The site on this KTSC domain-containing protein from Paenibacillus poses a mixed chemical problem. Aliphatic and aromatic side chains on its strands lie beside polar loops and a helical stretch, so a binder has to cover greasy surface while compensating the polar groups it takes out of water. Here the binder is an antibody Fv. All the structures and binding effects below are predicted by computation, and none is measured.

Target sequence: MKSNVLFIASKQIQYVHYDESNLKLVVHYADGKQDAFSSISSSWFEQLMHSDNQYDDVMKLSEGLLNGSLKKRHEHV

Starting design: VH: EVQLVQSGAEVKKPGESLKISCKGSGYSFASYFVGWVRQMPGKGLEWMGIILPSTGLIRYSPSFQGQVTISADKSITTAYLQWSSLKASDTAMYYCARLAKVGLGFAFDLWGQGTLVTVSS VL: DIVMTQTPLSSPVTLGQPASISCRSSQSLGGRRLPDALSWLQQRPGQPPRLLIYEASKRFSGVPDRFSGSGAGTDFTLKISRVEAEDVGVYYCMQTPITPLTFGGGTKVEIK

Backbone model:
Amino acid sequence: MKSNVLFIASKQIQYVHYDESNLKLVVHYADGKQDAFSSISSSWFEQLMHSDNQYDDVMKLSEGLLNGSLKKRHEHV
Amino acid sequence: EVQLVQSGAEVKKPGESLKISCKGSGYSFASYFVGWVRQMPGKGLEWMGIILPSTGLIRYSPSFQGQVTISADKSITTAYLQWSSLKASDTAMYYCARLAKVGLGFAFDLWGQGTLVTVSS
Amino acid sequence: DIVMTQTPLSSPVTLGQPASISCRSSQSLGGRRLPDALSWLQQRPGQPPRLLIYEASKRFSGVPDRFSGSGAGTDFTLKISRVEAEDVGVYYCMQTPITPLTFGGGTKVEIK
Repeated sequence: MKSNVLFIASKQIQYVHYDESNLKLVVHYADGKQDAFSSISSSWFEQLMHSDNQYDDVMKLSEGLLNGSLKKRHEHV
Repeated sequence: EVQLVQSGAEVKKPGESLKISCKGSGYSFASYFVGWVRQMPGKGLEWMGIILPSTGLIRYSPSFQGQVTISADKSITTAYLQWSSLKASDTAMYYCARLAKVGLGFAFDLWGQGTLVTVSS
Repeated sequence: DIVMTQTPLSSPVTLGQPASISCRSSQSLGGRRLPDALSWLQQRPGQPPRLLIYEASKRFSGVPDRFSGSGAGTDFTLKISRVEAEDVGVYYCMQTPITPLTFGGGTKVEIK
């Protein structure tokens, strides 16, 4: 089982951490906050890795998957 | 000034343990990834892994998973690389480096001076 | 894992002449609006590496303008327009989009 860190080319998002075993994505923002998403497929993560606009794709996740994925926001230091 | 300062050279025998250190100063240490890089004599650079002290996130290269332990103590702004049982093949120069956002992406923008580890019978 | 391949292995150069180093990645490191996450490092004899170029083409602070980077996607080049004695060393490309982070094999620049 693999877990990858993808470094995002964005001023707002530093990196995302994808856990394929649990289908969980954690987004780490520049201000230290985090959003956690469940039920994120490995195919979605693969598409993100090669996306021309990774920031937008991550933000669409928040907007487009609220009914399909549980979003949890955590403040992290 | 902004710097990474590593512990001094080590001469060890096979089977001994070792923990080398990398102290960051002049910047917000816990907020940046620290990477460890091995350079065997006469060879290229090999990424061993990274740690983010603020969250405790650690990622190892597959080649080093289970071979070393990466850790950090953010209260003294220090990252560590350790072996439980050294092998002669661990003889190398070990660098720590800070991974930071440079522009929109990330790069190793700050490097320690290196720690030479010699393991011989 | 993203494999980084550098050529040549060794580049002997006459002082004042140009040098060109190639790096190829097994996967694209950027995109149309995504900057290429490719760095170039210099390691002078007996010294730690230092950052020369980030985002494929941008010079890091304090790096002379005789160093330039170019390329996109999977093909990248580092050029030294006029090699000086202090430029002797080994040059590495490196990718940073995704773990595991990986280096090219290195190119030794030396004066002939």

Binder residues carry the prefix HC (heavy chain) or LC (light chain), and residues without a prefix belong to the target. Numbering is sequential along each chain and follows no antibody scheme. Each design is made from the running best, initially the starting design, and compared with it.

## Design 1: LC I98->L

The predicted effect of LC I98->L on binding is neutral. In CDR-L3, the isoleucine rests against N4, L6, F45 and M49. Leucine keeps the hydrophobic partners and lets go of N4, while LC L34 loses contact with D52. The patch seems to accept either branching pattern. The running best stays as it is.

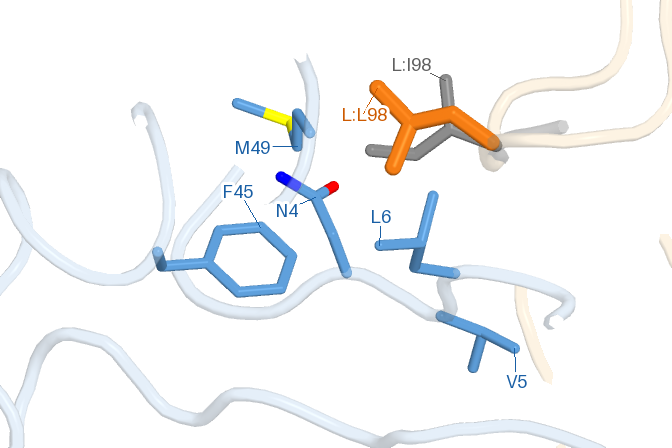
LC I98->L beside N4, V5, L6, F45 and M49, with the old side chain in gray, the new one in orange and target residues in blue. Throughout, dashed lines are the polar contacts of just the one model drawn; a bond that most other predictions lack is treated as absent in the text.

## Design 2: LC L34->R

The LC L34->R variant is predicted to gain a great deal of affinity for the target. This CDR-L1 leucine lies against D52 and Q54. Arginine keeps Q54, reaches A9 and hydrogen-bonds to the backbone of M49 and S51, where a helix gives way to a loop. Its guanidinium can donate to backbone carbonyls as leucine cannot, which probably outweighs the loss of a bond from the LC T99 backbone to N4. The swap is carried forward.

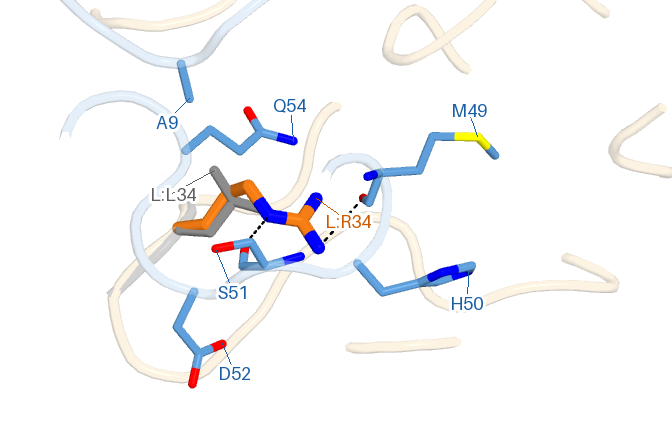
LC L34->R with target residues A9, M49, H50, S51, D52 and Q54.

## Design 3: HC A107->S

For binding to the target, HC A107->S is computed to be neutral. Neither alanine nor serine makes a lasting target contact from this CDR-H3 position, so the added hydroxyl has no evident partner there. Elsewhere HC L57 slips off H17 at no apparent cost. Alanine stays.

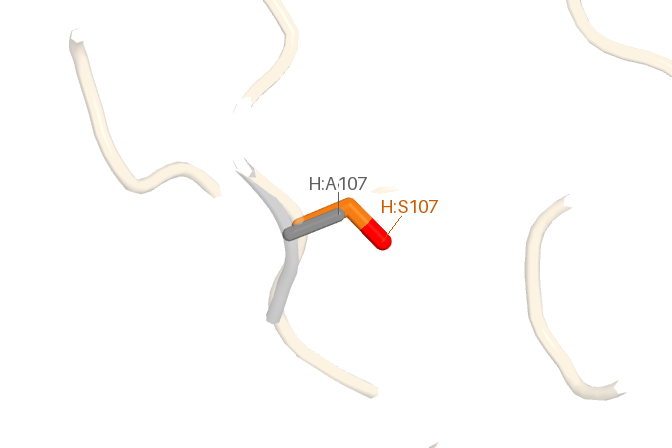
HC A107->S, with no target residue near enough to draw.

## Design 4: LC T99->V

As a variant of the running best, LC T99->V is expected to be a weaker binder of the target. This CDR-L3 threonine bonds to the backbone of strand residue V5 through both its own backbone and its hydroxyl. Valine has nearly the same shape but only leans on V5, which suggests that the hydroxyl helps hold the backbone pairing in place.

CDR-L1 also changes. LC R33 gains contact with N53, but LC R32 loses its bond to D52, LC R34 its bond to M49, and LC P35 its contact with A9. The swap is dropped.

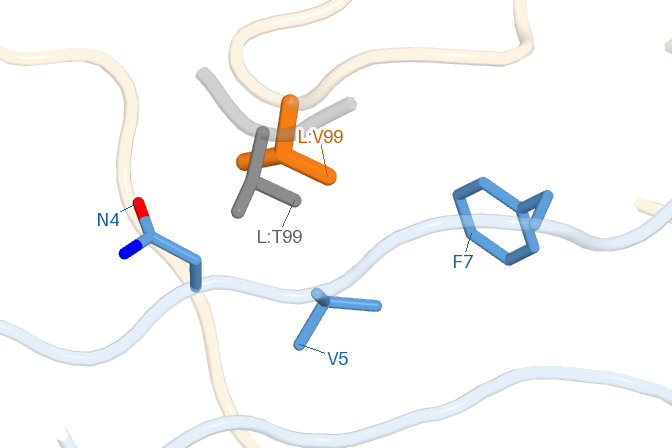
LC T99->V with target residues N4, V5 and F7.

## Design 5: LC R34->Y + LC P100->V

The modelled effect of LC R34->Y + LC P100->V on binding is strongly negative. Beforehand, LC R34 contacts A9 and Q54 and bonds to the M49 and S51 backbone, while LC P100 in CDR-L3 has no stable target contact. The variant cannot be placed reliably on the target, so its contacts are unknown. Losing the arginine is a plausible cause, but removing a proline could also loosen CDR-L3, and the two effects cannot be separated. Neither swap is kept.

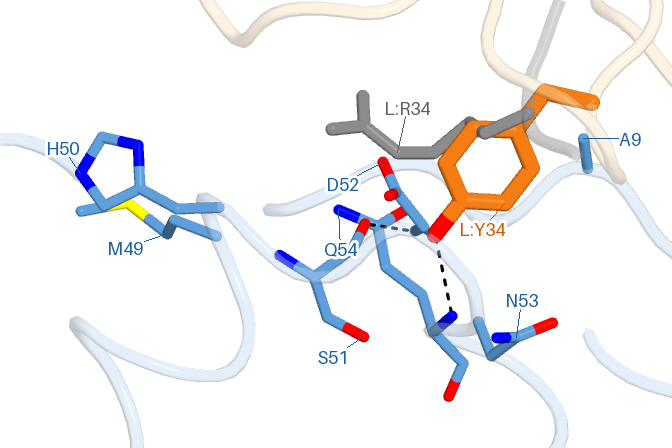
LC R34->Y with target residues A9 and M49 through Q54.

## Design 6: LC R32->K

The LC R32->K variant is predicted to keep the affinity of the running best. In that design, this CDR-L1 arginine bonds to D52 through its backbone, and lysine does the same. A main-chain contact and a conserved positive charge probably leave little to change. Arginine stays.

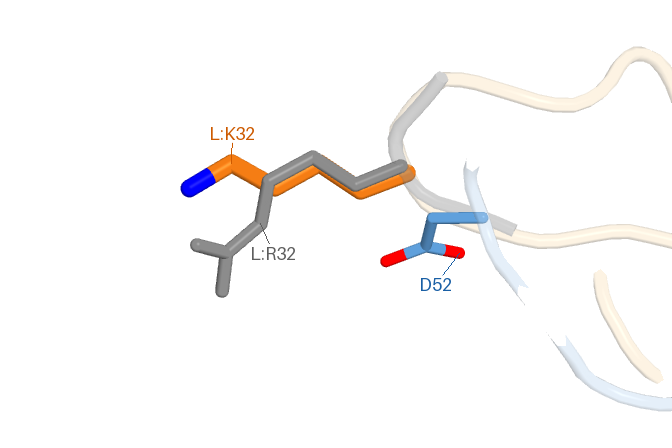
LC R32->K with target residue D52.

## Design 7: LC R34->S

For binding to the target, LC R34->S is predicted to be detrimental. Serine only grazes D52 and Q54, giving up the arginine's packing and its bonds to the M49 and S51 backbone. LC R32 also loses its bond to D52, although the LC T99 backbone regains one to N4. Polarity alone seems insufficient here, since the donor also needs the length to reach the target backbone. The running best keeps arginine.

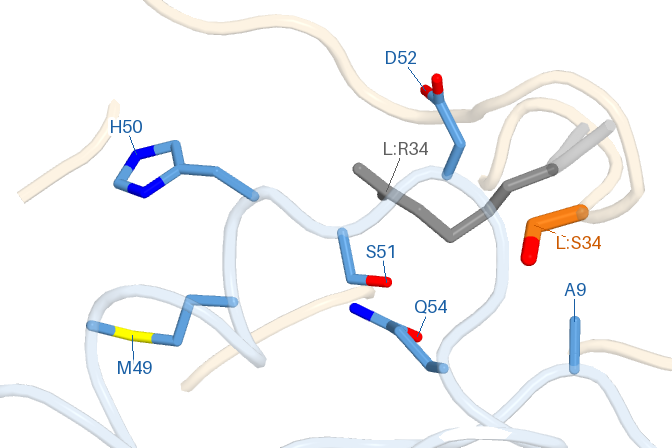
LC R34->S with target residues A9, M49, H50, S51, D52 and Q54.

## Design 8: HC F33->Y

As a variant of the running best, HC F33->Y is computed to be a far weaker binder. Both rings sit against F7 and Y15 from CDR-H1, and the differences lie elsewhere. HC L57 leaves Y15, LC L101 leaves F7, and LC R34 loses its bond to M49, while HC K101 gains one to Q14. One reading is that the hydroxyl at the ring's tip fits poorly in this hydrophobic cluster and unsettles its neighbours. The swap is dropped.

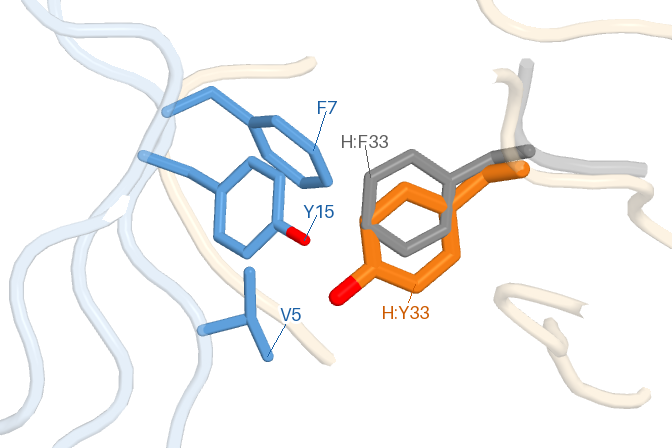
HC F33->Y with target residues V5, F7 and Y15.

## Design 9: LC Q27->V

The expected effect of LC Q27->V on binding is neutral. This CDR-L1 glutamine only brushes M49 and H50, and valine only brushes H50. With so little contact, the change from polar to hydrophobic appears to matter little. The running best is unchanged.

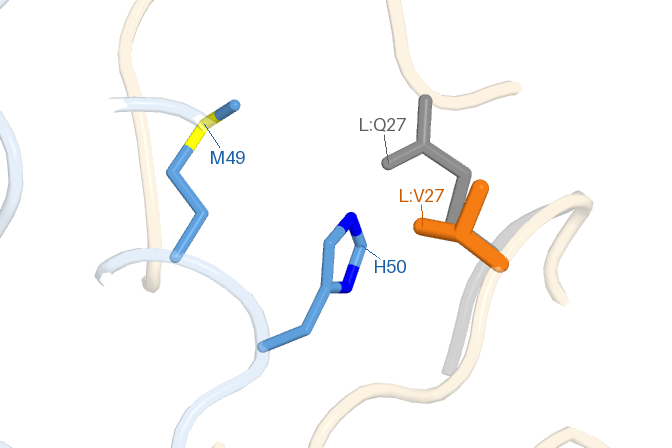
LC Q27->V with target residues M49 and H50.

## Design 10: HC F33->W + HC G105->T

The HC F33->W + HC G105->T variant is predicted to gain affinity for the target. Tryptophan keeps F7 and Y15 and extends to V5, and HC K101 adds a bond to Q14. At HC 105 in CDR-H3, neither glycine nor threonine holds a target contact.

The indole may cover more hydrophobic surface without presenting a hydroxyl as tyrosine does, so bulk alone is unlikely to explain design 8. Threonine could also help by stiffening its loop, and neither swap can be credited separately. Both are carried forward.

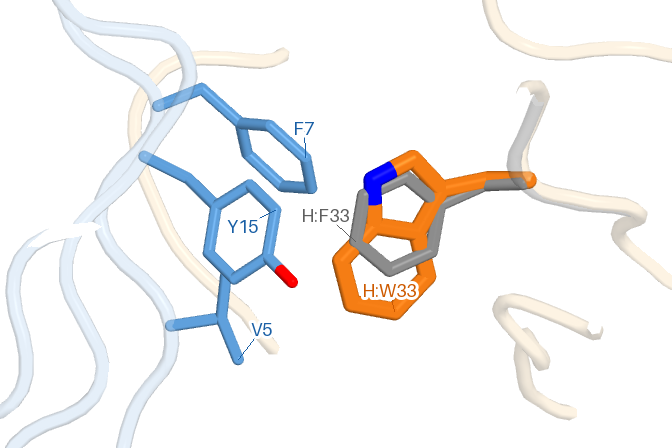
HC F33->W with target residues V5, F7 and Y15.

## Design 11: HC L104->K

For binding to the target, HC L104->K is modelled as detrimental. The CDR-H3 leucine covers loop residues A9 and S10, whereas lysine makes only glancing contact with I8, A9 and S10. The lost packing is a likely cause, perhaps compounded by a positive charge near K11. A new contact between LC R33 and N53 does not make up the difference, and leucine stays.

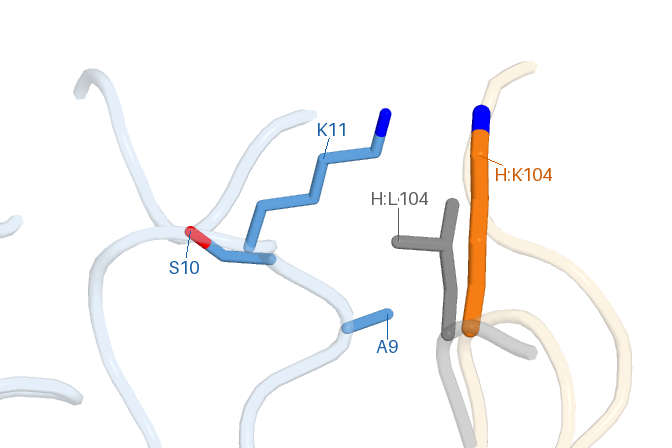
HC L104->K with target residues A9, S10 and K11.

## Design 12: LC P97->L

As a variant of the running best, LC P97->L is predicted to be a stronger binder of the target. This CDR-L3 proline pairs backbone to backbone with F7. Leucine preserves that bond and adds side-chain packing against L6, which plausibly accounts for the gain. LC R34 also recovers a lapsed contact with A9, while HC I50 loses contact with F7 and HC R59 loses a bond to the S3 side chain. The swap is carried forward.

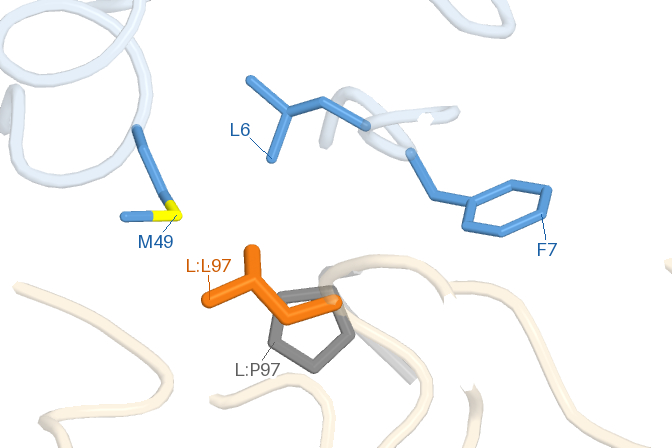
LC P97->L with target residues L6, F7 and M49.

## Design 13: HC L57->D

The computed effect of HC L57->D on binding is neutral. In CDR-H2, leucine lies against Y15 and H17. Aspartate gives up H17 but stays on Y15 and hydrogen-bonds to it, and HC T55 gains a bond to Y15 too. HC R59 trades its packing and backbone bond at S3 for bonds to the S3 and H17 side chains. The new polar contacts may just repay the lost ones and the cost of desolvating a carboxylate. Leucine stays.

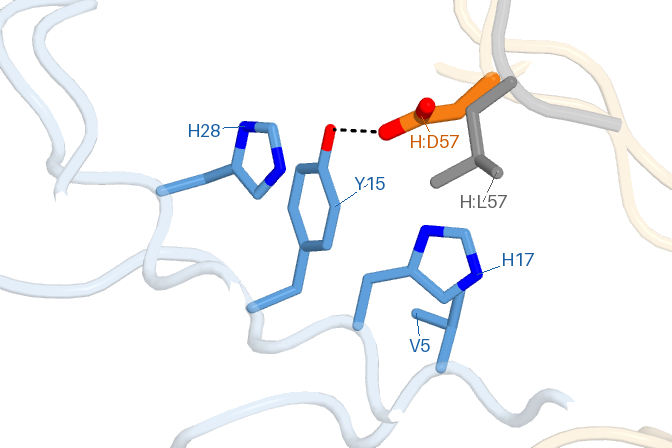
HC L57->D with target residues V5, Y15, H17 and H28.

## Design 14: LC I98->V

The LC I98->V variant is expected to keep the affinity of the running best. The shorter valine holds L6 and M49 but no longer reaches N4 or F45, and HC R59 gains a bond to S3. Together with design 1, this suggests that an aliphatic side chain touching L6 and M49 is enough. The swap is not adopted.

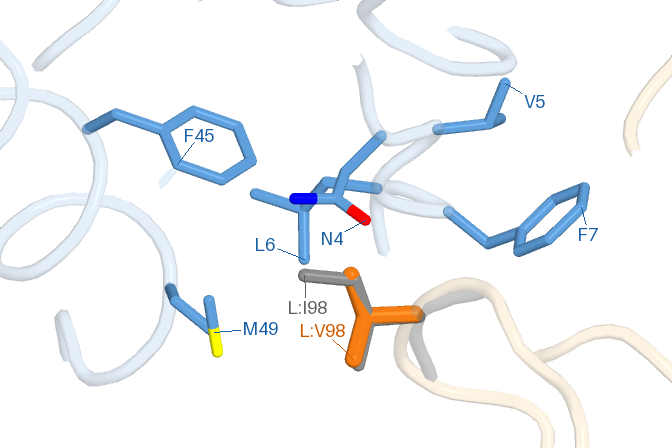
LC I98->V with target residues N4 through F7, F45 and M49.

## Design 15: HC F106->Q

For binding to the target, HC F106->Q is predicted to be neutral. The CDR-H3 phenylalanine contacts F7 and Q14. Glutamine keeps only F7, and HC K101 loses its bond to Q14. The contacts do not explain why these losses cost so little, though Q14 may simply be a minor partner. Phenylalanine stays.

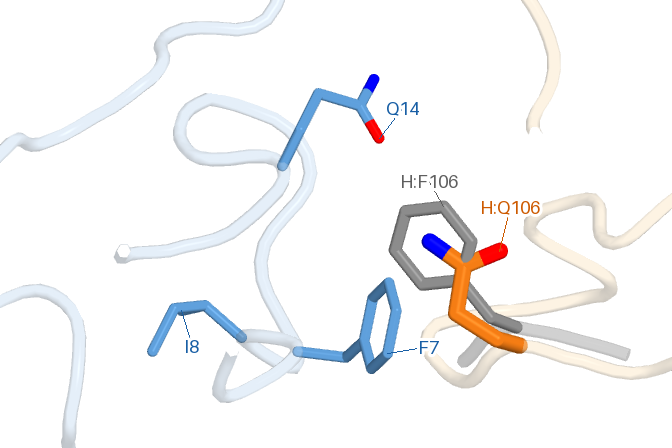
HC F106->Q with target residues F7, I8 and Q14.

## The overall best

Design 12 is the overall best, carrying LC L34->R + HC F33->W + HC G105->T + LC P97->L. Its predicted binding is far better than that of the starting design, and its interface is modelled with confidence.

Final design: VH: EVQLVQSGAEVKKPGESLKISCKGSGYSFASYWVGWVRQMPGKGLEWMGIILPSTGLIRYSPSFQGQVTISADKSITTAYLQWSSLKASDTAMYYCARLAKVGLTFAFDLWGQGTLVTVSS VL: DIVMTQTPLSSPVTLGQPASISCRSSQSLGGRRRPDALSWLQQRPGQPPRLLIYEASKRFSGVPDRFSGSGAGTDFTLKISRVEAEDVGVYYCMQTLITPLTFGGGTKVEIK

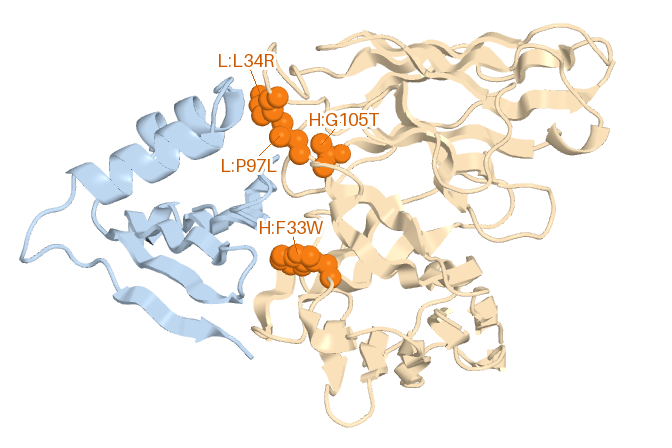
The whole final complex, with the target in pale blue, the binder in pale orange and side chains that differ from the start as orange spheres.

## What this target wants

The predictions favor hydrophobic cover over the strand residues V5, L6, F7 and Y15. At HC 33 this means an aromatic ring without a hydroxyl, and the best-ranked choice is tryptophan, tried only together with HC T105. Leucine is preferred at LC 97, against L6, and at HC 104, against the A9 and S10 loop. Isoleucine, leucine and valine all serve at LC 98.

They also favor hydrogen bonds to the target's backbone. LC 34 does best with arginine, a long donor that reaches M49 and S51, and LC 99 with threonine, whose hydroxyl accompanies the main-chain pairing at V5. HC K101 bonds to the backbone of I8, S10 and I13, and HC L99 and LC L101 help surround F7, but no swap tests these positions.

The changes to avoid, on these predictions, are tyrosine at HC 33, lysine at HC 104, removal of the LC 99 hydroxyl, and a short or purely hydrophobic side chain at LC 34. The swaps tried at LC 27, LC 32, HC 57, HC 106 and HC 107 leave predicted binding about the same, so these positions appear to allow some freedom.